The target was the DUF5085 family protein from Macrococcus canis.

Target sequence: MPEIDMILLPDCAKIELELEKDTWLSDFYEINNFFIDREYYQTGPVVFTKEFLSLDADKYIVYVPLNKEIQDIPELKLQYEELLHVLPTVSTKCLDEDDFEAAYESIREFCKESDLIITNNNFYHVMLDYPGGVLFEIHAQVEAGDSFE

Starting antibody Fv, with heavy chain (HC) and light chain (LC) each numbered sequentially: VH: DVQLQESGPSLVKPSQTLSLTCSVTGDSITNELYSWIRKFPGNRLEYMGFVLYNIFTFYNPSLKSRISITRDTSKNQYYLDLNSVTTEDTATYYCANDLFEYWGQGTLVTVSA VL: DIVLTQSPATLSVTPGNSVSLSCRASQSVSRLLHWYQQKSHESPRLLIKYATKLASGIPSRFSGSGSGTDFTLSINSVETEDFGMYFCQQLKKLGMTFGGGTKLEIK

Predicted structure:
Amino acid sequence: MPEIDMILLPDCAKIELELEKDTWLSDFYEINNFFIDREYYQTGPVVFTKEFLSLDADKYIVYVPLNKEIQDIPELKLQYEELLHVLPTVSTKCLDEDDFEAAYESIREFCKESDLIITNNNFYHVMLDYPGGVLFEIHAQVEAGDSFE
Amino acid sequence: DVQLQESGPSLVKPSQTLSLTCSVTGDSITNELYSWIRKFPGNRLEYMGFVLYNIFTFYNPSLKSRISITRDTSKNQYYLDLNSVTTEDTATYYCANDLFEYWGQGTLVTVSA
Amino acid sequence: DIVLTQSPATLSVTPGNSVSLSCRASQSVSRLLHWYQQKSHESPRLLIKYATKLASGIPSRFSGSGSGTDFTLSINSVETEDFGMYFCQQLKKLGMTFGGGTKLEIK
Repeated sequence: MPEIDMILLPDCAKIELELEKDTWLSDFYEINNFFIDREYYQTGPVVFTKEFLSLDADKYIVYVPLNKEIQDIPELKLQYEELLHVLPTVSTKCLDEDDFEAAYESIREFCKESDLIITNNNFYHVMLDYPGGVLFEIHAQVEAGDSFE
Repeated sequence: DVQLQESGPSLVKPSQTLSLTCSVTGDSITNELYSWIRKFPGNRLEYMGFVLYNIFTFYNPSLKSRISITRDTSKNQYYLDLNSVTTEDTATYYCANDLFEYWGQGTLVTVSA
Repeated sequence: DIVLTQSPATLSVTPGNSVSLSCRASQSVSRLLHWYQQKSHESPRLLIKYATKLASGIPSRFSGSGSGTDFTLSINSVETEDFGMYFCQQLKKLGMTFGGGTKLEIK
């Protein structure tokens, strides 16, 4: 059931990546090793957006919340983002990438019924630890529709 | 530089509606969240609520039947209405911005017969 | 609802000594905890953002630590202007609740 929510994550590494459709999740785990090796520690869930790039790959923007500020690393397309703050969002949960499209449609239906405008169709995906794997919390950034004017 | 200023009556009688204004200068409130907070005698702080885009609201459950928070973007102002006040609503009332970095100076409201 | 419990309720200290104030959350708030100072007749003043980050214009004798449910505000070498109330606030959930406060007073 979609609901009104927010995303708030301080001290993120914002990374642009082009990842293959079959390996993206394992690639995310390798990103964590990069940070640990440099004494940066994840302090909250990883958040990402995904958009079409080709038949074999997608473009990702990945936010990794850290224990401290990180210097930009342009050769890795890594930028320091002091705060990822998205409010309001409409959010819903799913357990599997195969369920993402259904989650997106659930959010769109909720927004249409509630006269909410989705301001960015690249939804945020919050990766939460879950017994047996990862729970995805999908967020669309919204604003009020015309009826609220 | 963002500045916030609360204004309204300093004395309100029991059962009346307490109405306060938060005036914001130095930034537009159109896409921003502003909150109301109050401090009781005895130094306890209570988050009261917010409104965003005139429809996204959060009200503290203890106040939900009595509280209304609204705004007027053309005046760059937020408003607090608290209905049916009692002496237990005597407090200093503050507005604050989204991430609570900027606070108004506060306005003391006494509820007394 | 997230409940923040601050301890001790009152802390008496001689200026020049160091102190630590505790804030404990009823459930994890990750790093989403702010610390405030409030002196008599003043507005709350943001001291520490996101558990560990010093707010702009705050003296370096203030520091914050913790994540999840247990948080500490430390004041090294307390000065006379530091006496007053200290509050924690969670920003994890809408409702953004405050702790009950710790009063720091002169011994």

All structures and binding outcomes here were predicted by computation, and none was measured.

The first variant, LC K53H, had weaker predicted binding than the starting design. In CDR-L2, the lysine had formed salt bridges with target D11 and E82 and a hydrogen bond to target Y80. Histidine reached only D11, resting against it and hydrogen bonding to it, and LC R31 also lost its contact with target P10. A shorter, mostly neutral side chain was probably a poorer partner for these acidic residues than a long, positively charged one. The starting design remained the running best.

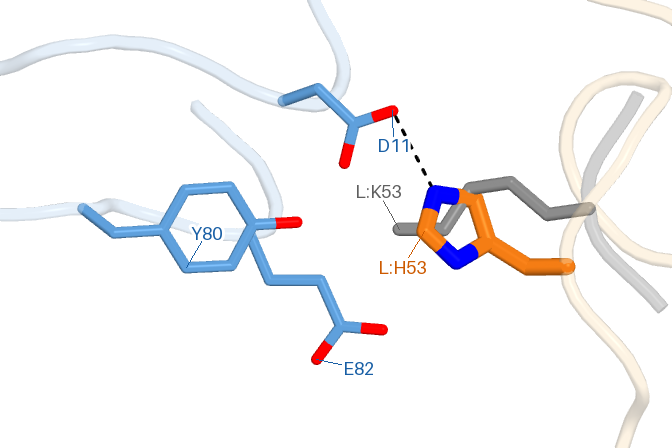
LC K53H with target D11, Y80 and E82, showing the old side chain in gray, the new one in orange and the target residues in blue. These views use one predicted model apiece and draw its polar contacts as dashes; only those that persist from model to model count as bonds in the text.

With HC L99S, predicted affinity decreased. This CDR-H3 leucine had lain against target H85, whereas serine made no lasting contact with the target. The effects spread to the other chain: LC L91 came away from target L8, and LC K53 lost its packing against target D11 and its salt bridge to target E82. The leucine's nonpolar bulk may have helped seat the surrounding interface, and it was retained.

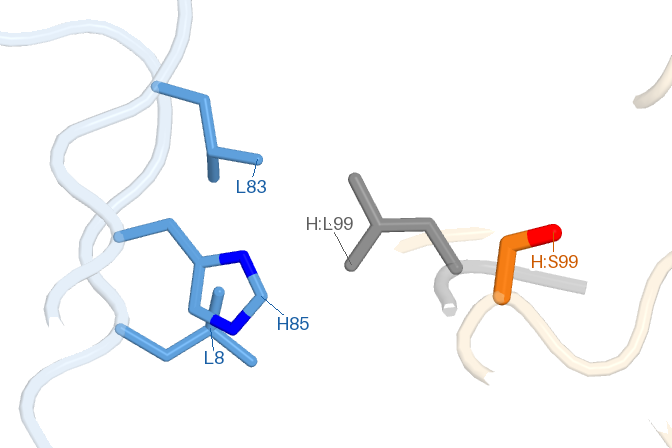
HC L99S beside target L8, L83 and H85.

HC L99G, at the same position, also gave weaker predicted binding than the running best. Glycine had no side chain to offer target H85. LC K53 suffered the same losses as in the serine variant, and HC Y53 lost touch with target E143. Since both small residues fell short, the missing leucine bulk seemed a likelier cause than the polarity of serine.

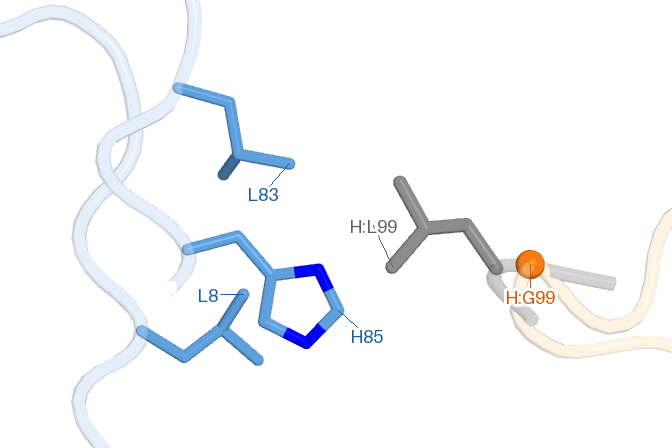
HC L99G with target L8, L83 and H85.

HC Y53H left predicted affinity about the same. The tyrosine, in CDR-H2, had leaned on target E143 and A144, and histidine held no consistent contact in its place. Those contacts apparently contributed little, a reminder that a residue can touch the target without adding much to predicted binding. The replacement was not carried forward.

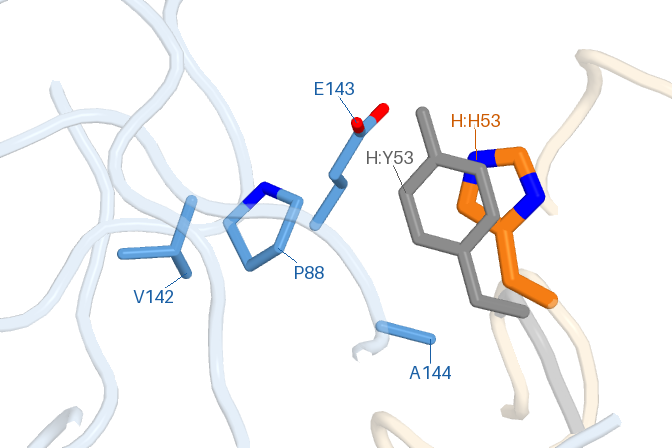
HC Y53H near target P88, V142, E143 and A144.

Predicted binding became stronger with HC F56I. The CDR-H2 phenylalanine had sat against a largely nonpolar target patch made of I4, P88, L116, V142 and E143. Isoleucine gave up V142 and kept the rest, so the contacts alone did not explain the gain. One possibility is that a compact, branched side chain fitted the patch more comfortably than a broad ring. This variant became the running best.

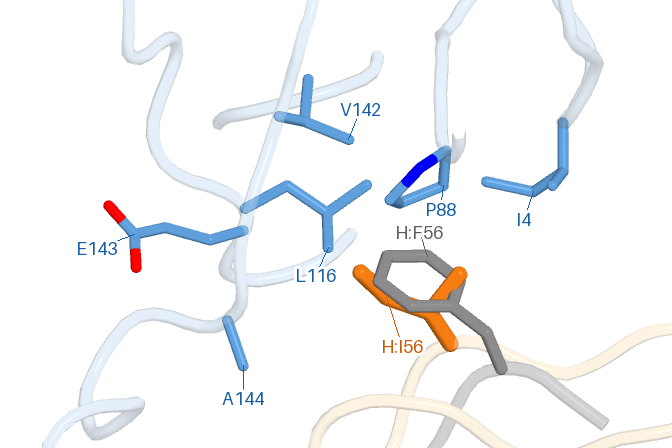
HC F56I among target I4, P88, L116, V142, E143 and A144.

LC R31I+Y50D decreased predicted affinity relative to that new running best. In CDR-L1, the arginine had contacted target P10 and T43, formed a salt bridge with target D11 and hydrogen bonded to the backbone of target L66. Isoleucine preserved the packing but could make neither polar interaction. In CDR-L2, the tyrosine had covered target L8, P10 and L83, of which aspartate kept only P10.

A new hydrogen bond from LC S30 to the backbone of target T43 did not make up the difference. Losing the arginine's polar bonds and placing a charge beside nonpolar residues were both plausible costs, but this variant could not separate them. Neither replacement was kept.

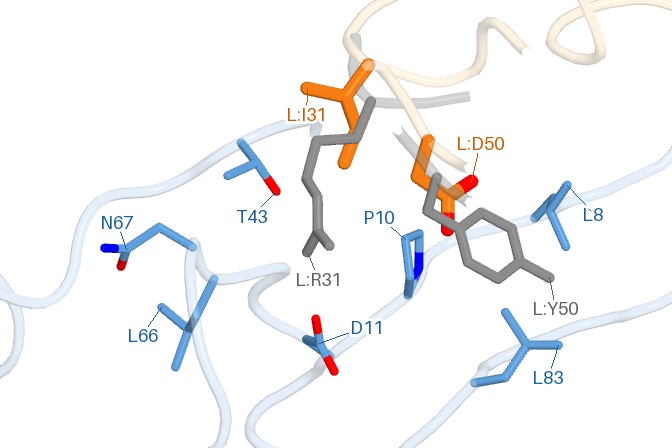
LC R31I+Y50D with target L8, P10, D11, T43, L66, N67 and L83.

LC K92V made no appreciable difference to predicted binding. The CDR-L3 lysine had only grazed target M6, and valine had no persistent contact at all. The position seemed too peripheral for the change in charge and shape to matter, and the running best kept its lysine.

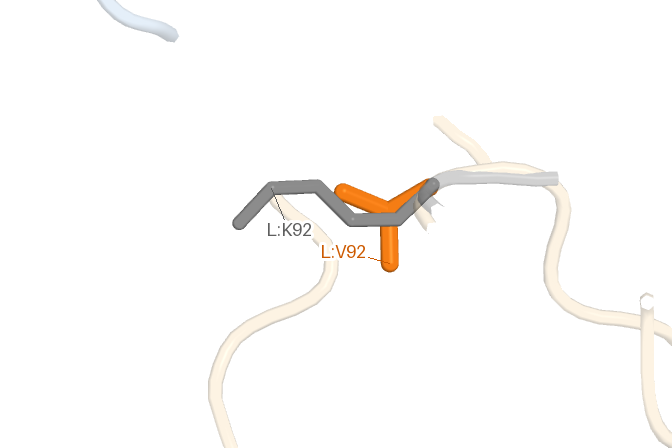
LC K92V, with no target residue near enough to be drawn.

With LC S30Y, predicted affinity increased. The small CDR-L1 serine had merely brushed target T43, while tyrosine extended to G44 and P45 in the same target loop. Glycine leaves the backbone exposed and proline presents a nonpolar ring, so together they make a natural resting place for an aromatic side chain. That added packing probably outweighed the loss of contact between LC L32 and target P10. The replacement joined HC F56I in the running best.

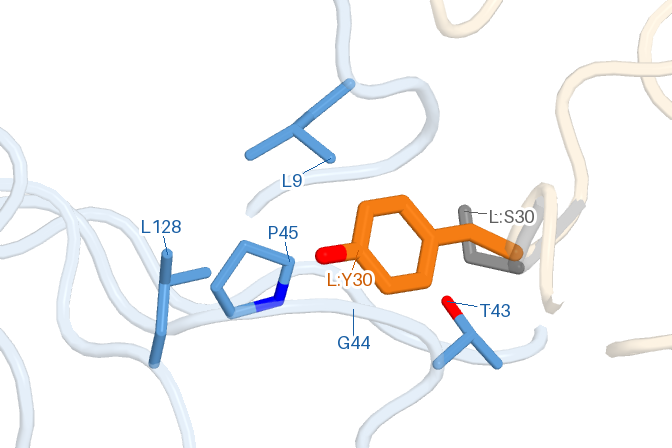
LC S30Y beside target L9, T43, G44, P45 and L128.

HC N31L + LC Y30F gave essentially unchanged predicted binding. HC position 31, in CDR-H1, did not engage the target as either asparagine or leucine. LC F30 lay on target G44 and P45 just as the tyrosine had, suggesting that the ring mattered more than its hydroxyl. HC I55 picked up a contact with target F148 without evident benefit, and the pair was not adopted.

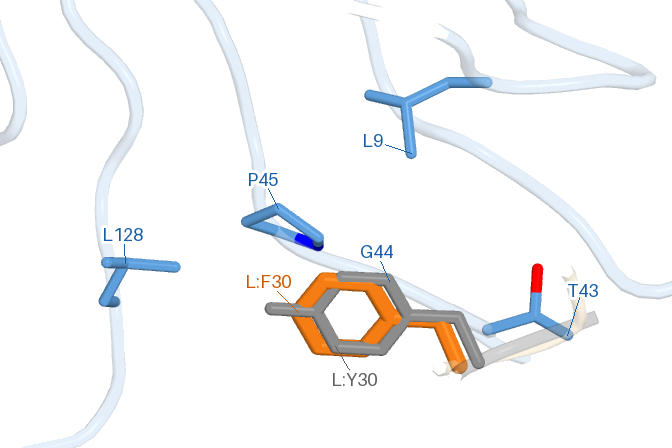
LC Y30F with target L9, T43, G44, P45 and L128.

Predicted binding was far weaker for LC L32F+L91F. These leucines, in CDR-L1 and CDR-L3, had both pressed against target L8. With the phenylalanines in place, the antibody could not be positioned reliably on the target, so there were no new contacts to interpret. Larger, rigid rings may have overcrowded the space around L8, although either replacement alone could have been responsible. Both leucines stayed.

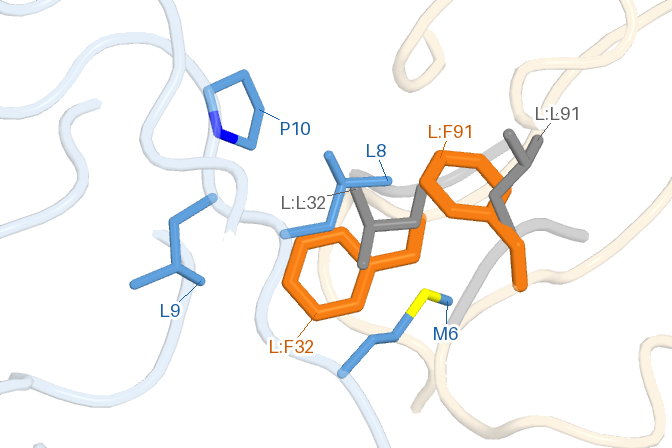
LC L32F+L91F with target M6, L8, L9 and P10.

After LC Y50W, predicted affinity held roughly level. Tryptophan covered the same target residues as tyrosine, namely L8, P10 and L83, and a hydrogen bond appeared elsewhere between HC D98 and target H85. This nonpolar patch seemed to accept a larger aromatic ring without rewarding it, so the running best was unchanged.

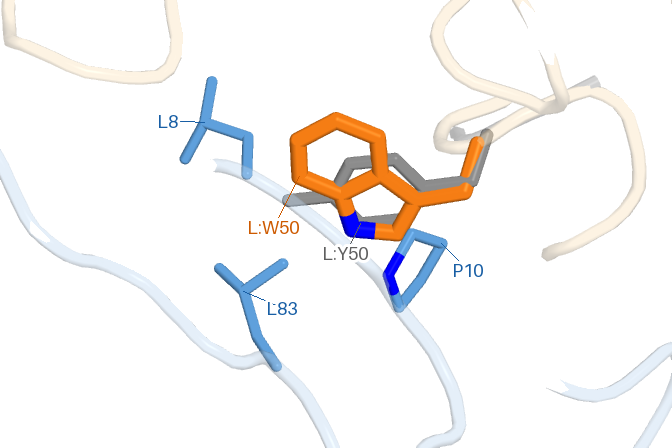
LC Y50W against target L8, P10 and L83.

HC D98Q + LC R31Q also left predicted binding about where it was. In CDR-H3, the aspartate had hardly reached target H85, whereas the longer glutamine both packed against it and hydrogen bonded to it. LC Q31 gave up the arginine's packing, its salt bridge to target D11 and its bond to the backbone of target L66, making a hydrogen bond to target T43 instead. LC L32 regained contact with target P10. A gain on one chain may have offset a loss on the other, or both changes may have mattered little. Neither was carried forward.

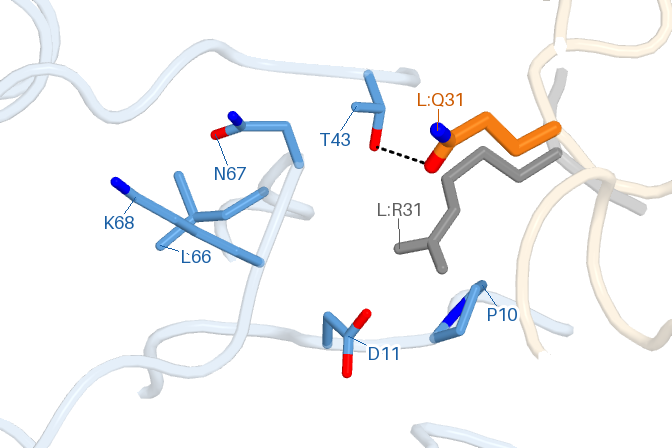
LC R31Q near target P10, D11, T43, L66, N67 and K68.

LC Y50R sharply decreased predicted affinity. Arginine formed a salt bridge with target E82 and still touched target P10, which LC L32 also contacted again, but the tyrosine's contacts with target L8 and L83 were gone. Aspartate had lost those same leucines, while tryptophan had kept them. The likely lesson is that covering this nonpolar patch was worth much more than adding a charge pair beside it. Tyrosine remained in the running best.

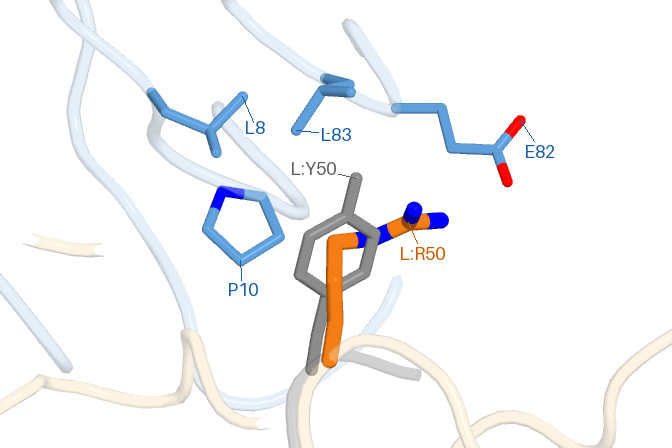
LC Y50R with target L8, P10, E82 and L83.

HC N54D + LC M96Y produced stronger predicted binding. HC position 54, in CDR-H2, had no stable target contact before or after. In CDR-L3, tyrosine packed against target M6, as the methionine had. Aromatic rings often pair well with methionine's polarizable sulfur, which could explain the gain, but the aspartate might also have acted through loop shape or overall charge. Neither replacement was tested alone, and both entered the running best.

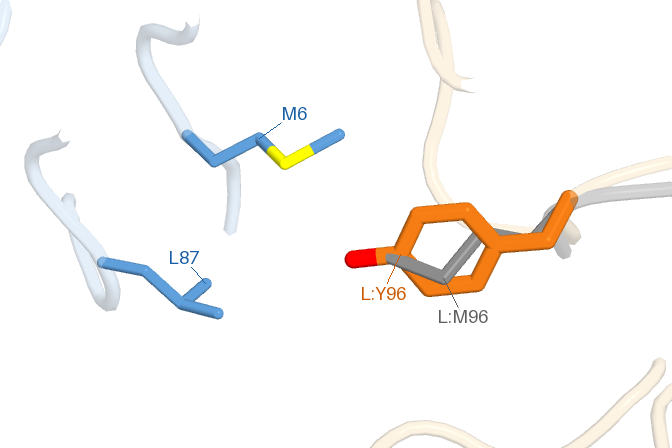
LC M96Y beside target M6 and L87.

The best design overall therefore carried HC N54D+F56I and LC S30Y+M96Y. Its predicted binding was far stronger than that of the starting design, and its interface was modelled with confidence.

Final sequence: VH: DVQLQESGPSLVKPSQTLSLTCSVTGDSITNELYSWIRKFPGNRLEYMGFVLYDIITFYNPSLKSRISITRDTSKNQYYLDLNSVTTEDTATYYCANDLFEYWGQGTLVTVSA VL: DIVLTQSPATLSVTPGNSVSLSCRASQSVYRLLHWYQQKSHESPRLLIKYATKLASGIPSRFSGSGSGTDFTLSINSVETEDFGMYFCQQLKKLGYTFGGGTKLEIK

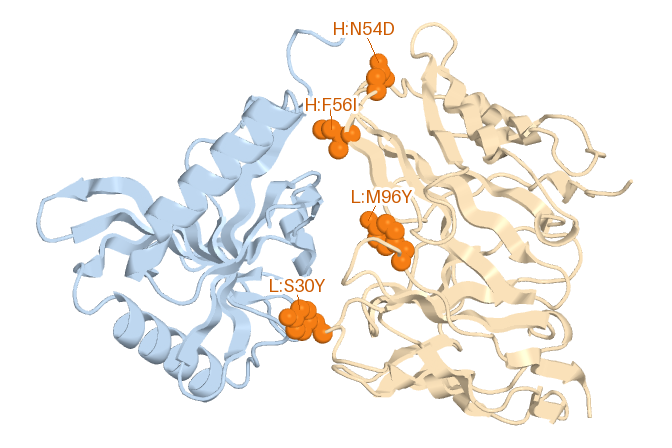
The whole final complex, with the target in pale blue, the binder in pale orange and the side chains that differ from the start as orange spheres.

Taken together, the predictions favored well-fitted nonpolar coverage of the target's strands. That meant isoleucine over phenylalanine at HC 56 against target I4, P88 and L116, leucine at HC 99 against target H85, and tyrosine or tryptophan at LC 50 across target L8, P10 and L83. Leucines at LC 32 and 91 completed the packing around L8. An aromatic ring was favored at LC 30 on target G44 and P45, while tyrosine at LC 96 against target M6 was supported only in combination with HC N54D. Among the polar contacts, the clearest preference was for lysine at LC 53, whose salt bridge to target D11 persisted in the final design. LC R31 also paired with D11, though its own contribution was never isolated.

The predictions disfavored shrinking HC 99, putting histidine at LC 53, enlarging LC 32 and 91 to phenylalanine together, and trading the ring at LC 50 for a charged side chain, most clearly arginine. HC 53 and LC 92 tolerated the replacements tried there but gained nothing from them.